# Side-chain swaps in a minibinder against a PrtN family protein

The target was a pyocin activator PrtN family protein from Xanthomonadales, or possibly one domain of it.

Target sequence: MRMFLIACEYGSTTVPLARCAELFGYSPDEAAKRAARAALPVPAFRCGSQKSPWLINVEDLADYLENQRRQALQEWRKVNGPTYQLS

Starting minibinder, 86 residues: MLSEEERREIMDFFIEIISYLYRNGKINPKLAARFLRIAREGVEDNDVNQLQRLLQILRILISDRDDEEARELKERAREIKRLLSQ

Backbone model:
């Protein structure tokens, strides 16, 4: 609990999940359902009570953007990359 | 496909809005550097989808600011969004 509160207070930038659900291709309602079962591509959490809004760390959104690009390049490389010859 | 002039205009905007967010305490220096790198990579590779997603995040972060500089950046953000949506 204390570590979590310190992280929320100490310079972590967070945004409500409802504001960024579209980034993941979900409606706000679908994003909330996925948050409850840990099925979003980034961690979501609530600060305080069980009725608090779901929050996302902005650093995790930055990670998500970078990972999406990396995955696209990796899939492109599987089709267009160099081919090892077996000997 | 973004022209060279469009790419420069978009990168200049990202530099300005990220600088504003840093100067106003919305993001720390590490996150500012990450956003600048993401913007640079998106512009260099003509990755319109990455630039659109970054723009969406930055618009969320500036949304509660109403000073003159923030209003100008929000106006420019709408122009950049139109450019990226063509």
């Amino acid at each position: 609990m204390r570590m979590f509160l310190i992280a929320c207070e100490y310079g972590s930038t967070t945004v409500p999940l409802a504001r960024c659900a579209e980034l993941f291709g979900y409606s706000p309602d679908e994003a909330a359902k996925r948050a409850a079962r840990a099925a979003l591509p980034v961690p979501a959490f609530r600060c305080g009570s069980q009725k608090s809004p779901w929050l996302i760390n902005v650093e995790d959104l930055a990670d998500y953007l970078e990972n999406q690009r990396r995955q696209a390049l990796q899939e492109w490389r599987k089709v267009n990359g160099p081919t090892y010859q077996l000997s | 496909m973004l022209s060279e002039e469009e790419r420069r205009e978009i990168m200049d905007f990202f530099i300005e809005i990220i600088s504003y967010l840093y100067r106003n305490g919305k993001i720390n220096p590490k996150l500012a550097a990450r956003f600048l790198r993401i913007a640079r990579e998106g512009v260099e590779d003509n990755d319109v989808n990455q630039l659109q997603r970054l723009l969406q995040i930055l618009r969320i972060l500036i949304s509660d600011r109403d000073d003159e500089e923030a209003r100008e950046l929000k106006e420019r953000a709408r122009e950049i969004k139109r450019l990226l949506s063509q």

The site was mostly helical, with a hydrophobic patch (target V15, L23, V58, L61, A62 and L65) bordered by charged residues (target R19, E22, E59, D63, E66 and R69). The binder covered it with helices 2 and 3.

All structures and outcomes here were computed rather than measured, so real binding may differ. Each variant was built on, and compared with, the best design so far, called the parent sequence.

## I57→S

Binder I57, on helix 3, rested against target L23, L61 and L65. I57→S left a far weaker predicted binder.

The variant had no reliable placement on the target. Serine is small and polar, and probably could not replace the hydrophobic surface that isoleucine offered those leucines. I57 stayed.

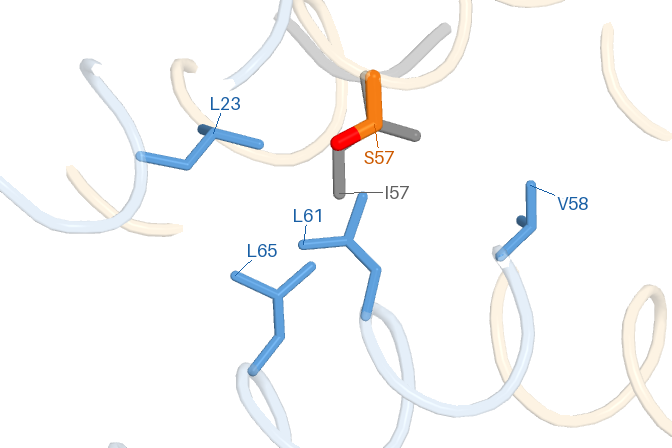
I57→S beside target L23, V58, L61 and L65, with the old side chain gray, the new one orange and target residues blue. Only one of the repeated predictions is pictured each time, with dashes for its possible hydrogen bonds; the description keeps to bonds found in a majority of the models.

## Q56→L

Binder Q56, on helix 3, touched target L23. The Q56→L variant's predicted binding far outperformed that of the parent sequence.

Leucine kept target L23 and also reached E22. Elsewhere, binder Q50 settled against target L65 and hydrogen-bonded to its backbone, while binder L54 lost touch with it. A nonpolar side chain probably covered target L23 and the carbon stem of E22 better than an amide did. This variant became the parent sequence.

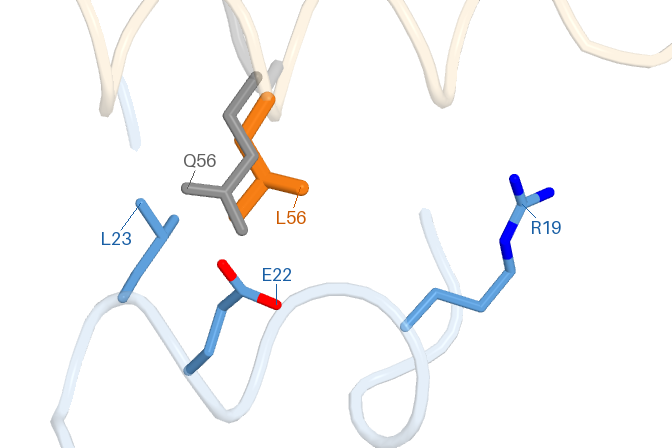
Q56→L beside target R19, E22 and L23.

## I38→Y

In the new parent sequence, I38 on helix 2 leaned on target E66. On this prediction, I38→Y would make binding much weaker.

Tyrosine touched target A62 and E66, hydrogen-bonding to E66 and the A62 backbone. Binder Q50 traded its bond to the target L65 backbone for one to R69, binder E41 lost a salt bridge to target R69, and binder L31 left target E59. The bulky ring may have shifted the interface at a cost the new bonds could not repay. The swap was dropped.

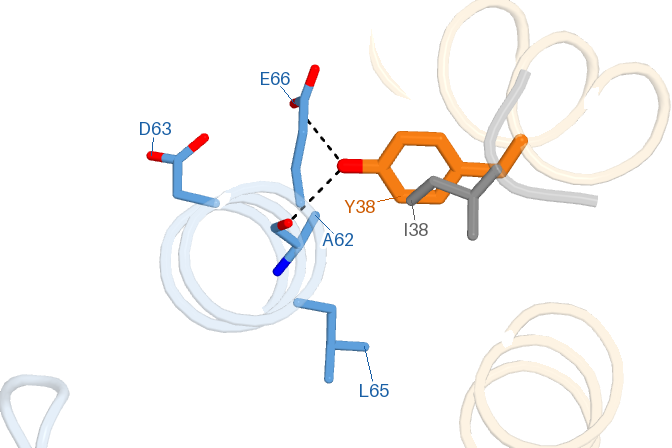
I38→Y beside target A62, D63, L65 and E66.

## R59→Y and I60→Y

On binder helix 3, R59 had no lasting target contact, while I60 lay against target V15, R19 and C20. All told, this variant was predicted to bind far more weakly.

Binder Y59 found no partner either. Y60 kept target V15 and R19 but exchanged C20 for P16. Binder L56 picked up target C20, and binder S63 lost its hydrogen bond to target R19. The ring at 60 may have been too large, though neither swap was tested alone. Neither was kept.

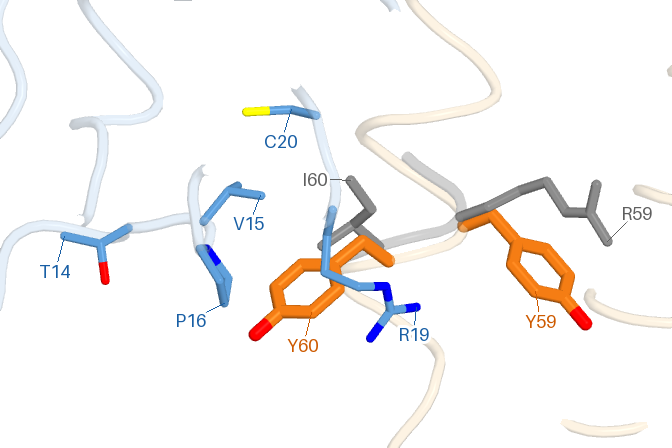
R59→Y and I60→Y with target T14, V15, P16, R19 and C20.

## E41→D and R53→S

Binder E41, on helix 2, formed a salt bridge with target R69, and binder R53, on helix 3, lay across target L23 and L65. Predicted engagement of the target by this variant persisted essentially unchanged.

Binder D41 touched target R69 without the salt bridge, and S53 retained only target L65. Binder Q50 also lost its contacts with that leucine. The missing interactions seemed dispensable in this combination, but with no gain, the parent sequence stood.

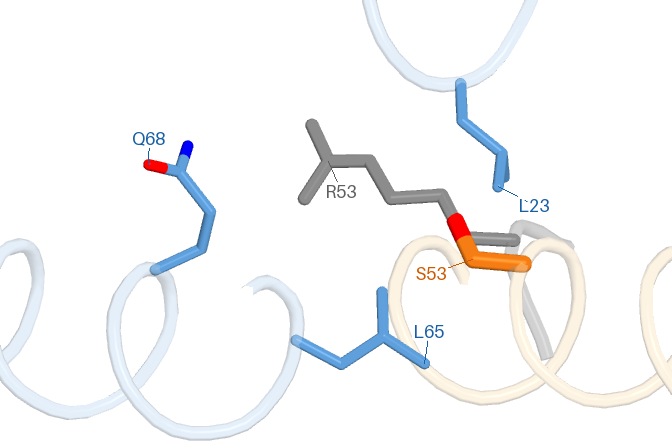
R53→S beside target L23, L65 and Q68.

## L61→Y

The binder's L61, on helix 3, met target V58. After L61→Y, the binder was expected to bind much more loosely.

No dependable complex emerged. A large ring with a polar tip plausibly crowded a spot suited to leucine, and the swap was discarded.

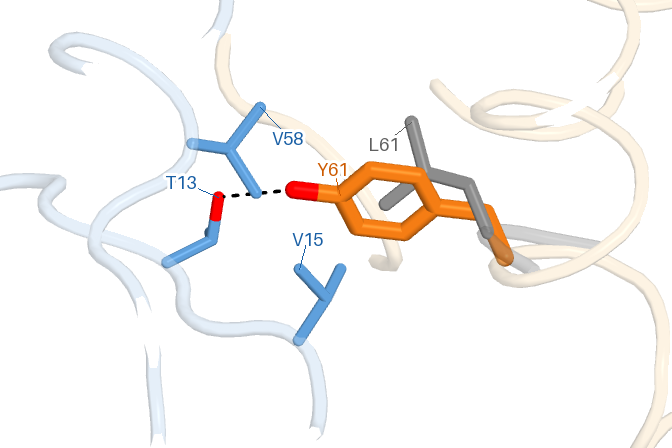
Binder L61→Y beside target T13, V15 and V58.

## R53→V

Binder R53 stretched from helix 3 over target L23 and L65. R53→V left the design a far weaker binder in the prediction.

Its position on the target was uncertain. Since serine had been tolerated here alongside E41→D, losing arginine was an unlikely full explanation. Valine's branching near the backbone may have suited this helical position poorly. R53 remained.

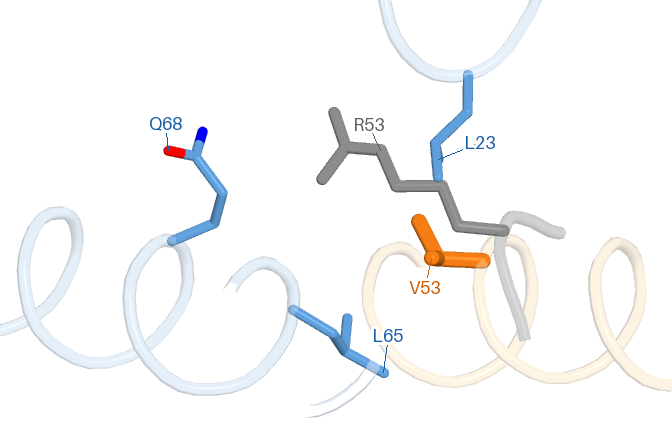
R53→V beside target L23, L65 and Q68.

## L31→F and R53→Q

Binder L31, on helix 2, contacted target V58 and E59, while binder R53 covered target L23 and L65. This variant's modelled binding fell far short of the parent sequence's.

No trustworthy contacts could be read. Phenylalanine may have been too bulky beside target V58, but its effect could not be separated from glutamine's. Both swaps were dropped.

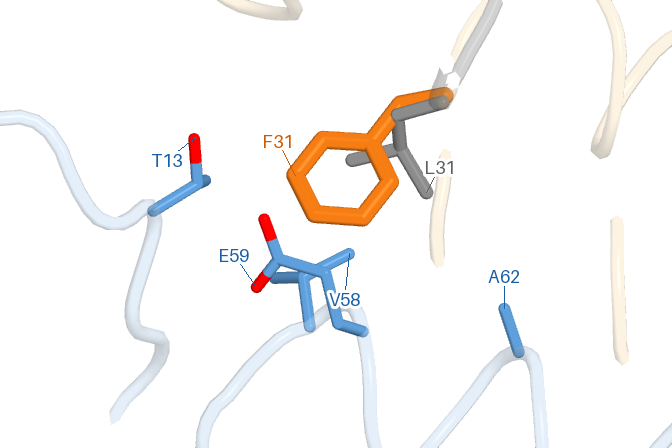
L31→F, laid onto the earlier design's pose, beside target T13, V58, E59 and A62.

## L31→A and I38→T

On binder helix 2, L31 touched target V58 and E59, and I38 touched target E66. On this prediction, L31→A with I38→T would make binding much weaker.

Alanine only grazed the old partners, and threonine met target L65 instead of E66. Binder N28 gained a hydrogen bond to target E59, while binder F35 and L54 reached target A62 and L65, respectively. These additions apparently could not make up for shrinking two hydrophobic side chains. The pair was set aside.

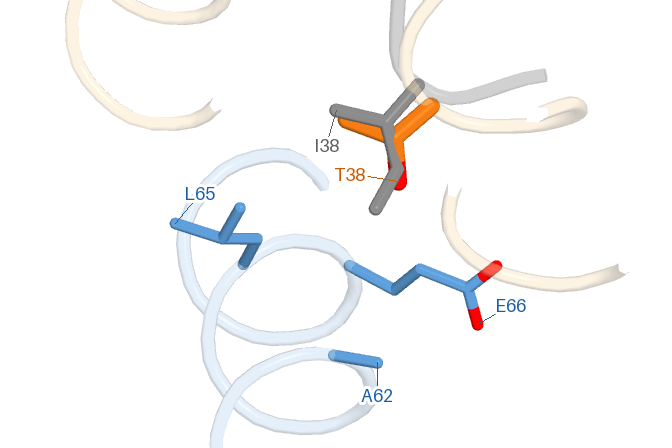
I38→T beside target A62, L65 and E66.

## K26→Y and L31→N

Binder K26, in a loop, hydrogen-bonded through its backbone to target T13, and binder L31 sat against target V58 and E59. All told, the modelled variant bound far more weakly.

Tyrosine preserved the backbone bond, and binder F35 gained target A62, but asparagine hardly reached target V58 or E59. Lost hydrophobic contact at 31 seemed the likelier cause, although tyrosine could have contributed. Neither swap was retained.

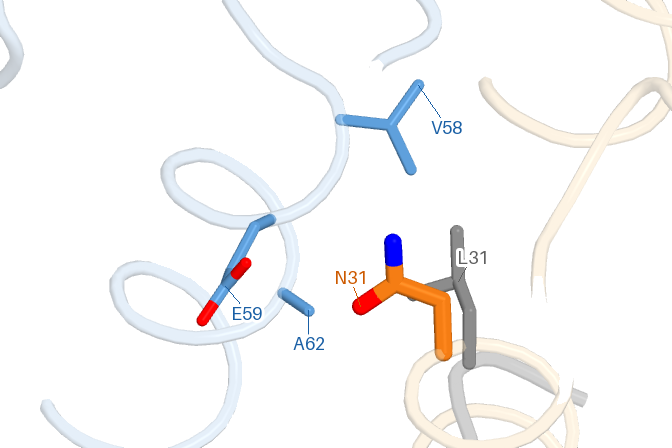
L31→N beside target V58, E59 and A62.

## F35→Y

Binder F35, on helix 2, pressed against target V58. Predicted engagement by the F35→Y variant waned sharply.

The binder could not be placed with confidence. Tyrosine adds only a hydroxyl, which suggested that this nonpolar spot lacked either room or a hydrogen-bonding partner for it. F35 stayed.

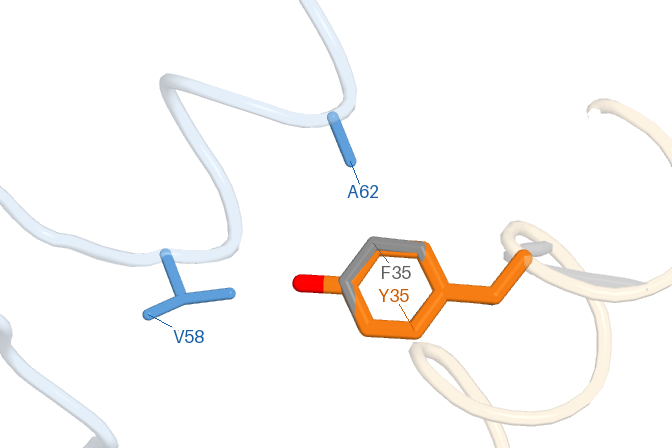
F35→Y, laid onto the earlier design's pose, beside target V58 and A62.

## L31→D and I38→K

Binder L31 adjoined target V58 and E59, and binder I38, further along helix 2, adjoined target E66. After L31→D and I38→K, much looser binding was expected.

No convincing bound arrangement appeared. Aspartate probably suited neither the nonpolar V58 nor the like-charged E59 of the target, though lysine's part was unknown. The parent sequence was unchanged.

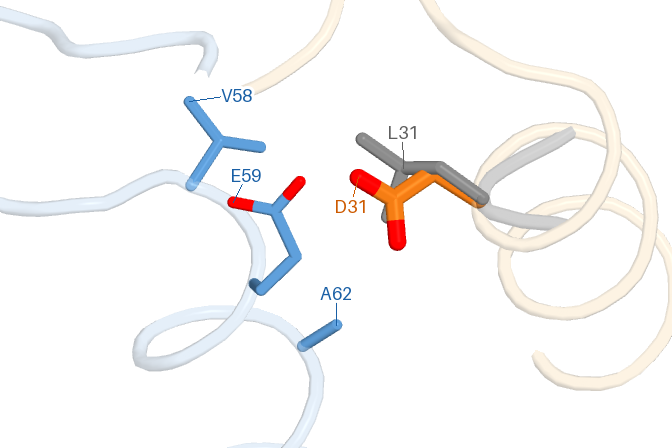
L31→D, laid onto the earlier design's pose, beside target V58, E59 and A62.

## I57→M

Binder I57 nestled among target L23, L61 and L65. I57→M left a much weaker predicted binder.

The complex was too uncertain to interpret. Together with the serine result, this suggested that the position needed isoleucine's compact, branched shape as well as its hydrophobicity. Methionine was not kept.

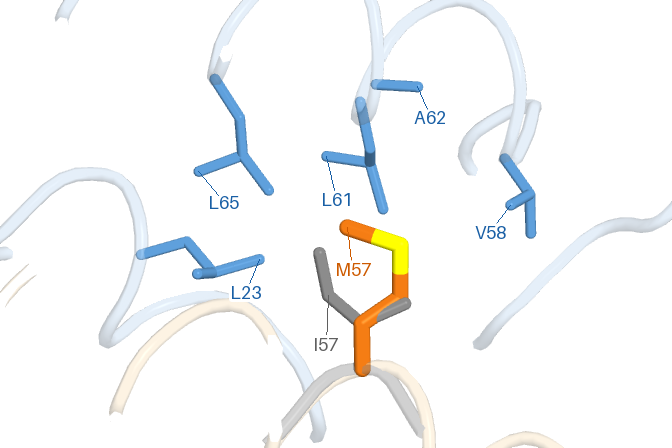
I57→M beside target L23, V58, L61, A62 and L65.

## F35→Y and I60→V

Binder F35 met target V58, and binder I60 met target V15, R19 and C20. This variant's computed binding greatly underperformed that of the parent sequence.

It had no well-defined position on the target. F35→Y alone had done the same, so little could be learned about valine at 60. Both swaps were discarded.

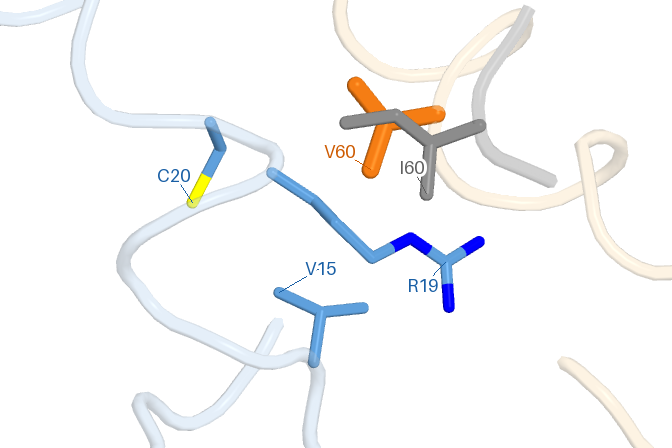
I60→V beside target V15, R19 and C20.

## I38→M and Q50→Y

Binder I38 touched target E66, while binder Q50, on helix 3, touched target L65 and hydrogen-bonded to its backbone. On this prediction, I38→M with Q50→Y would make binding stronger.

Methionine spanned target A62, L65 and E66, and tyrosine lay along target L65, E66 and R69 without the old hydrogen bond. Binder L31 lost target E59, and binder L61 lost target V58. Broader coverage of the target helix probably outweighed these losses, though neither swap could be credited alone. Both entered the parent sequence.

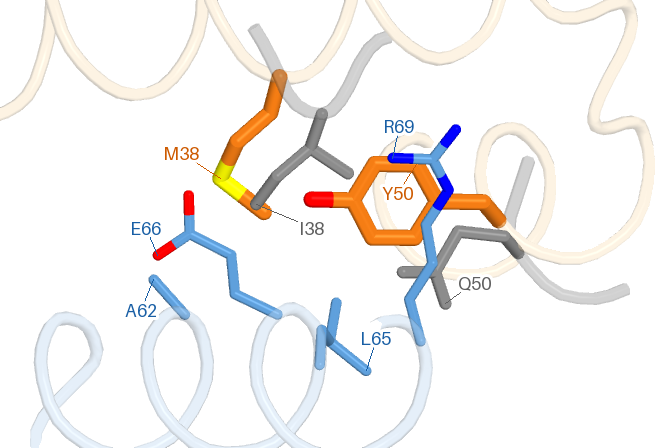
I38→M and Q50→Y beside target A62, L65, E66 and R69.

## I15→T

Binder I15, on helix 1, made no consistent contact with the target. All told, the I15→T variant was predicted to bind about as well as the parent sequence.

Threonine also stayed off the interface. Binder R53 gained a hydrogen bond to the target L23 backbone, with no evident benefit. The swap was not adopted.

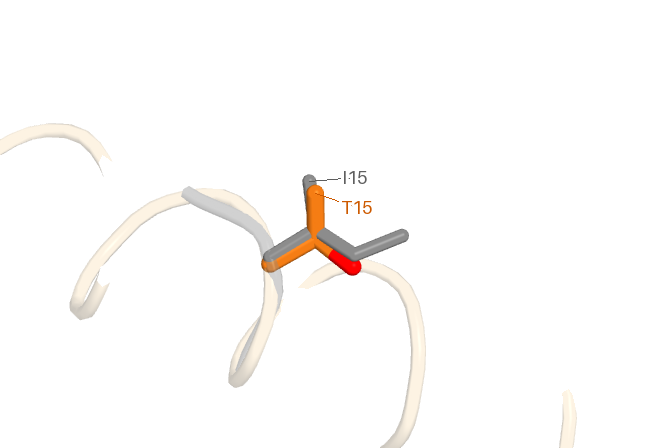
I15→T, with no target residue close enough to draw.

## M1→S

Binder M1, at the start of the chain, had no regular partner on the target. Modelled engagement by the M1→S variant held roughly steady.

Serine found no partner either, presumably being too far away to matter. M1 was retained.

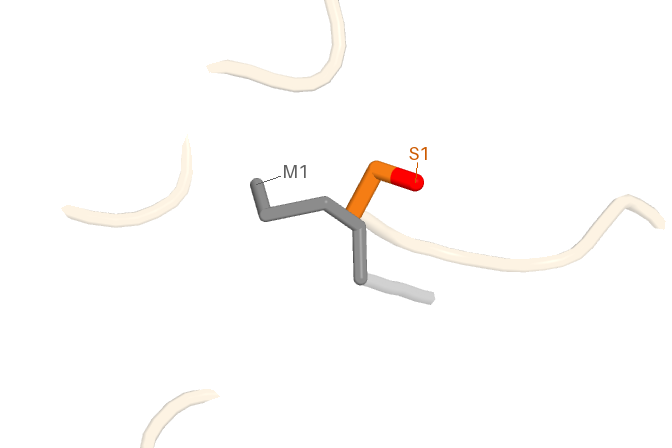
M1→S, with no target residue nearby.

## E5→G and R65→Y

Neither binder E5, on helix 1, nor binder R65, in a loop, held on to the target. After E5→G and R65→Y, the binder was expected to bind much as before.

Both replacements remained outside the interface, which likely explained the tolerance. Neither was carried forward.

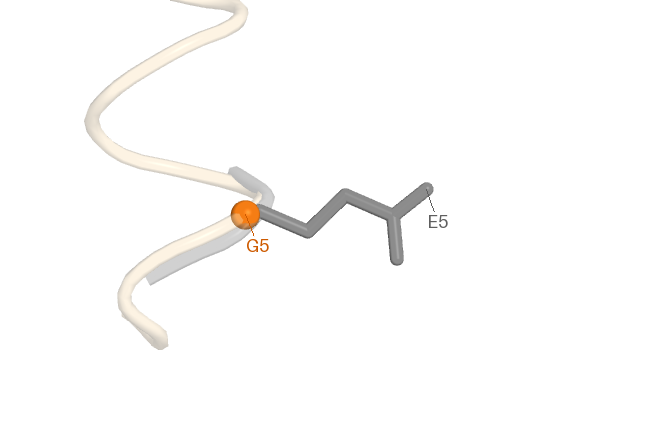
E5→G, with no target residue in range.

## R7→K and V48→K

Binder R7, on helix 1, and V48, on helix 3, lacked stable target contacts. R7→K with V48→K left an about equally good predicted binder.

Neither lysine engaged the target. The hydrogen bond from binder R53 to the target L23 backbone appeared again, still without apparent advantage. The parent sequence stood.

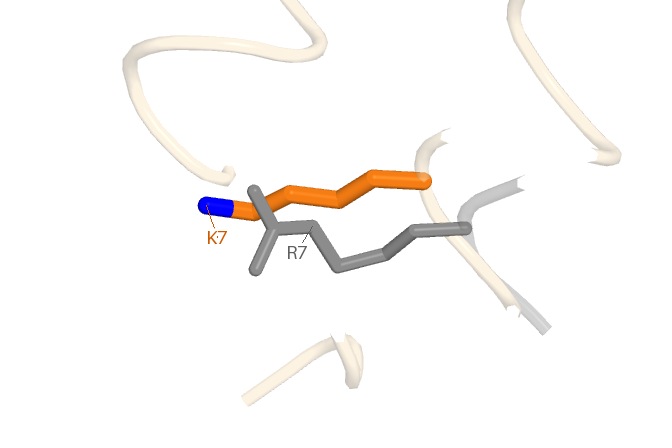
R7→K, with no target residue near enough to show.

## The final design

The best design carried Q56→L, I38→M and Q50→Y. It had a confidently modelled interface and was predicted to bind far better than the starting minibinder.

Final sequence: MLSEEERREIMDFFIEIISYLYRNGKINPKLAARFLRMAREGVEDNDVNYLQRLLLILRILISDRDDEEARELKERAREIKRLLSQ

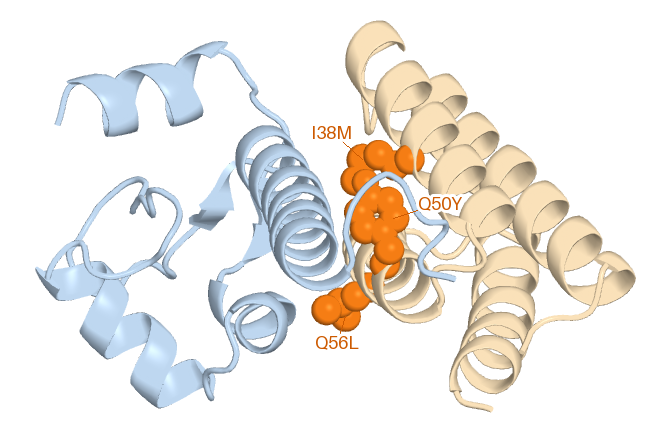
The final complex, with the target pale blue, the binder pale orange and the side chains that differ from the start as orange spheres.

## What this target wants from a binder

The predictions favored a closely fitted hydrophobic center: binder I57 against target L23 and L61, binder L31 and F35 against target V58, and binder I60 and L61 near target V15. Serine or methionine at 57 and tyrosine at 35 or 61 were swaps to avoid. Every variant altering 31 or 60 also fared poorly, although each carried a second swap.

Predicted gains came from wider nonpolar coverage around that center, with leucine at 56 over target E22 and L23, and methionine at 38 paired with tyrosine at 50 along target A62 to R69. Tyrosine at 38 was disfavored despite its hydrogen bonds, as was valine at 53.

Polar contacts framed the final interface. Binder R34 formed salt bridges with target D63 and E66, and binder E41, D45 and D47 with target R69. Binder S63 and the K26 backbone hydrogen-bonded to target R19 and T13, respectively. Swaps away from the interface made little difference. Overall, the predictions favored preserving the shapes of the central side chains and extending the packing at the edges.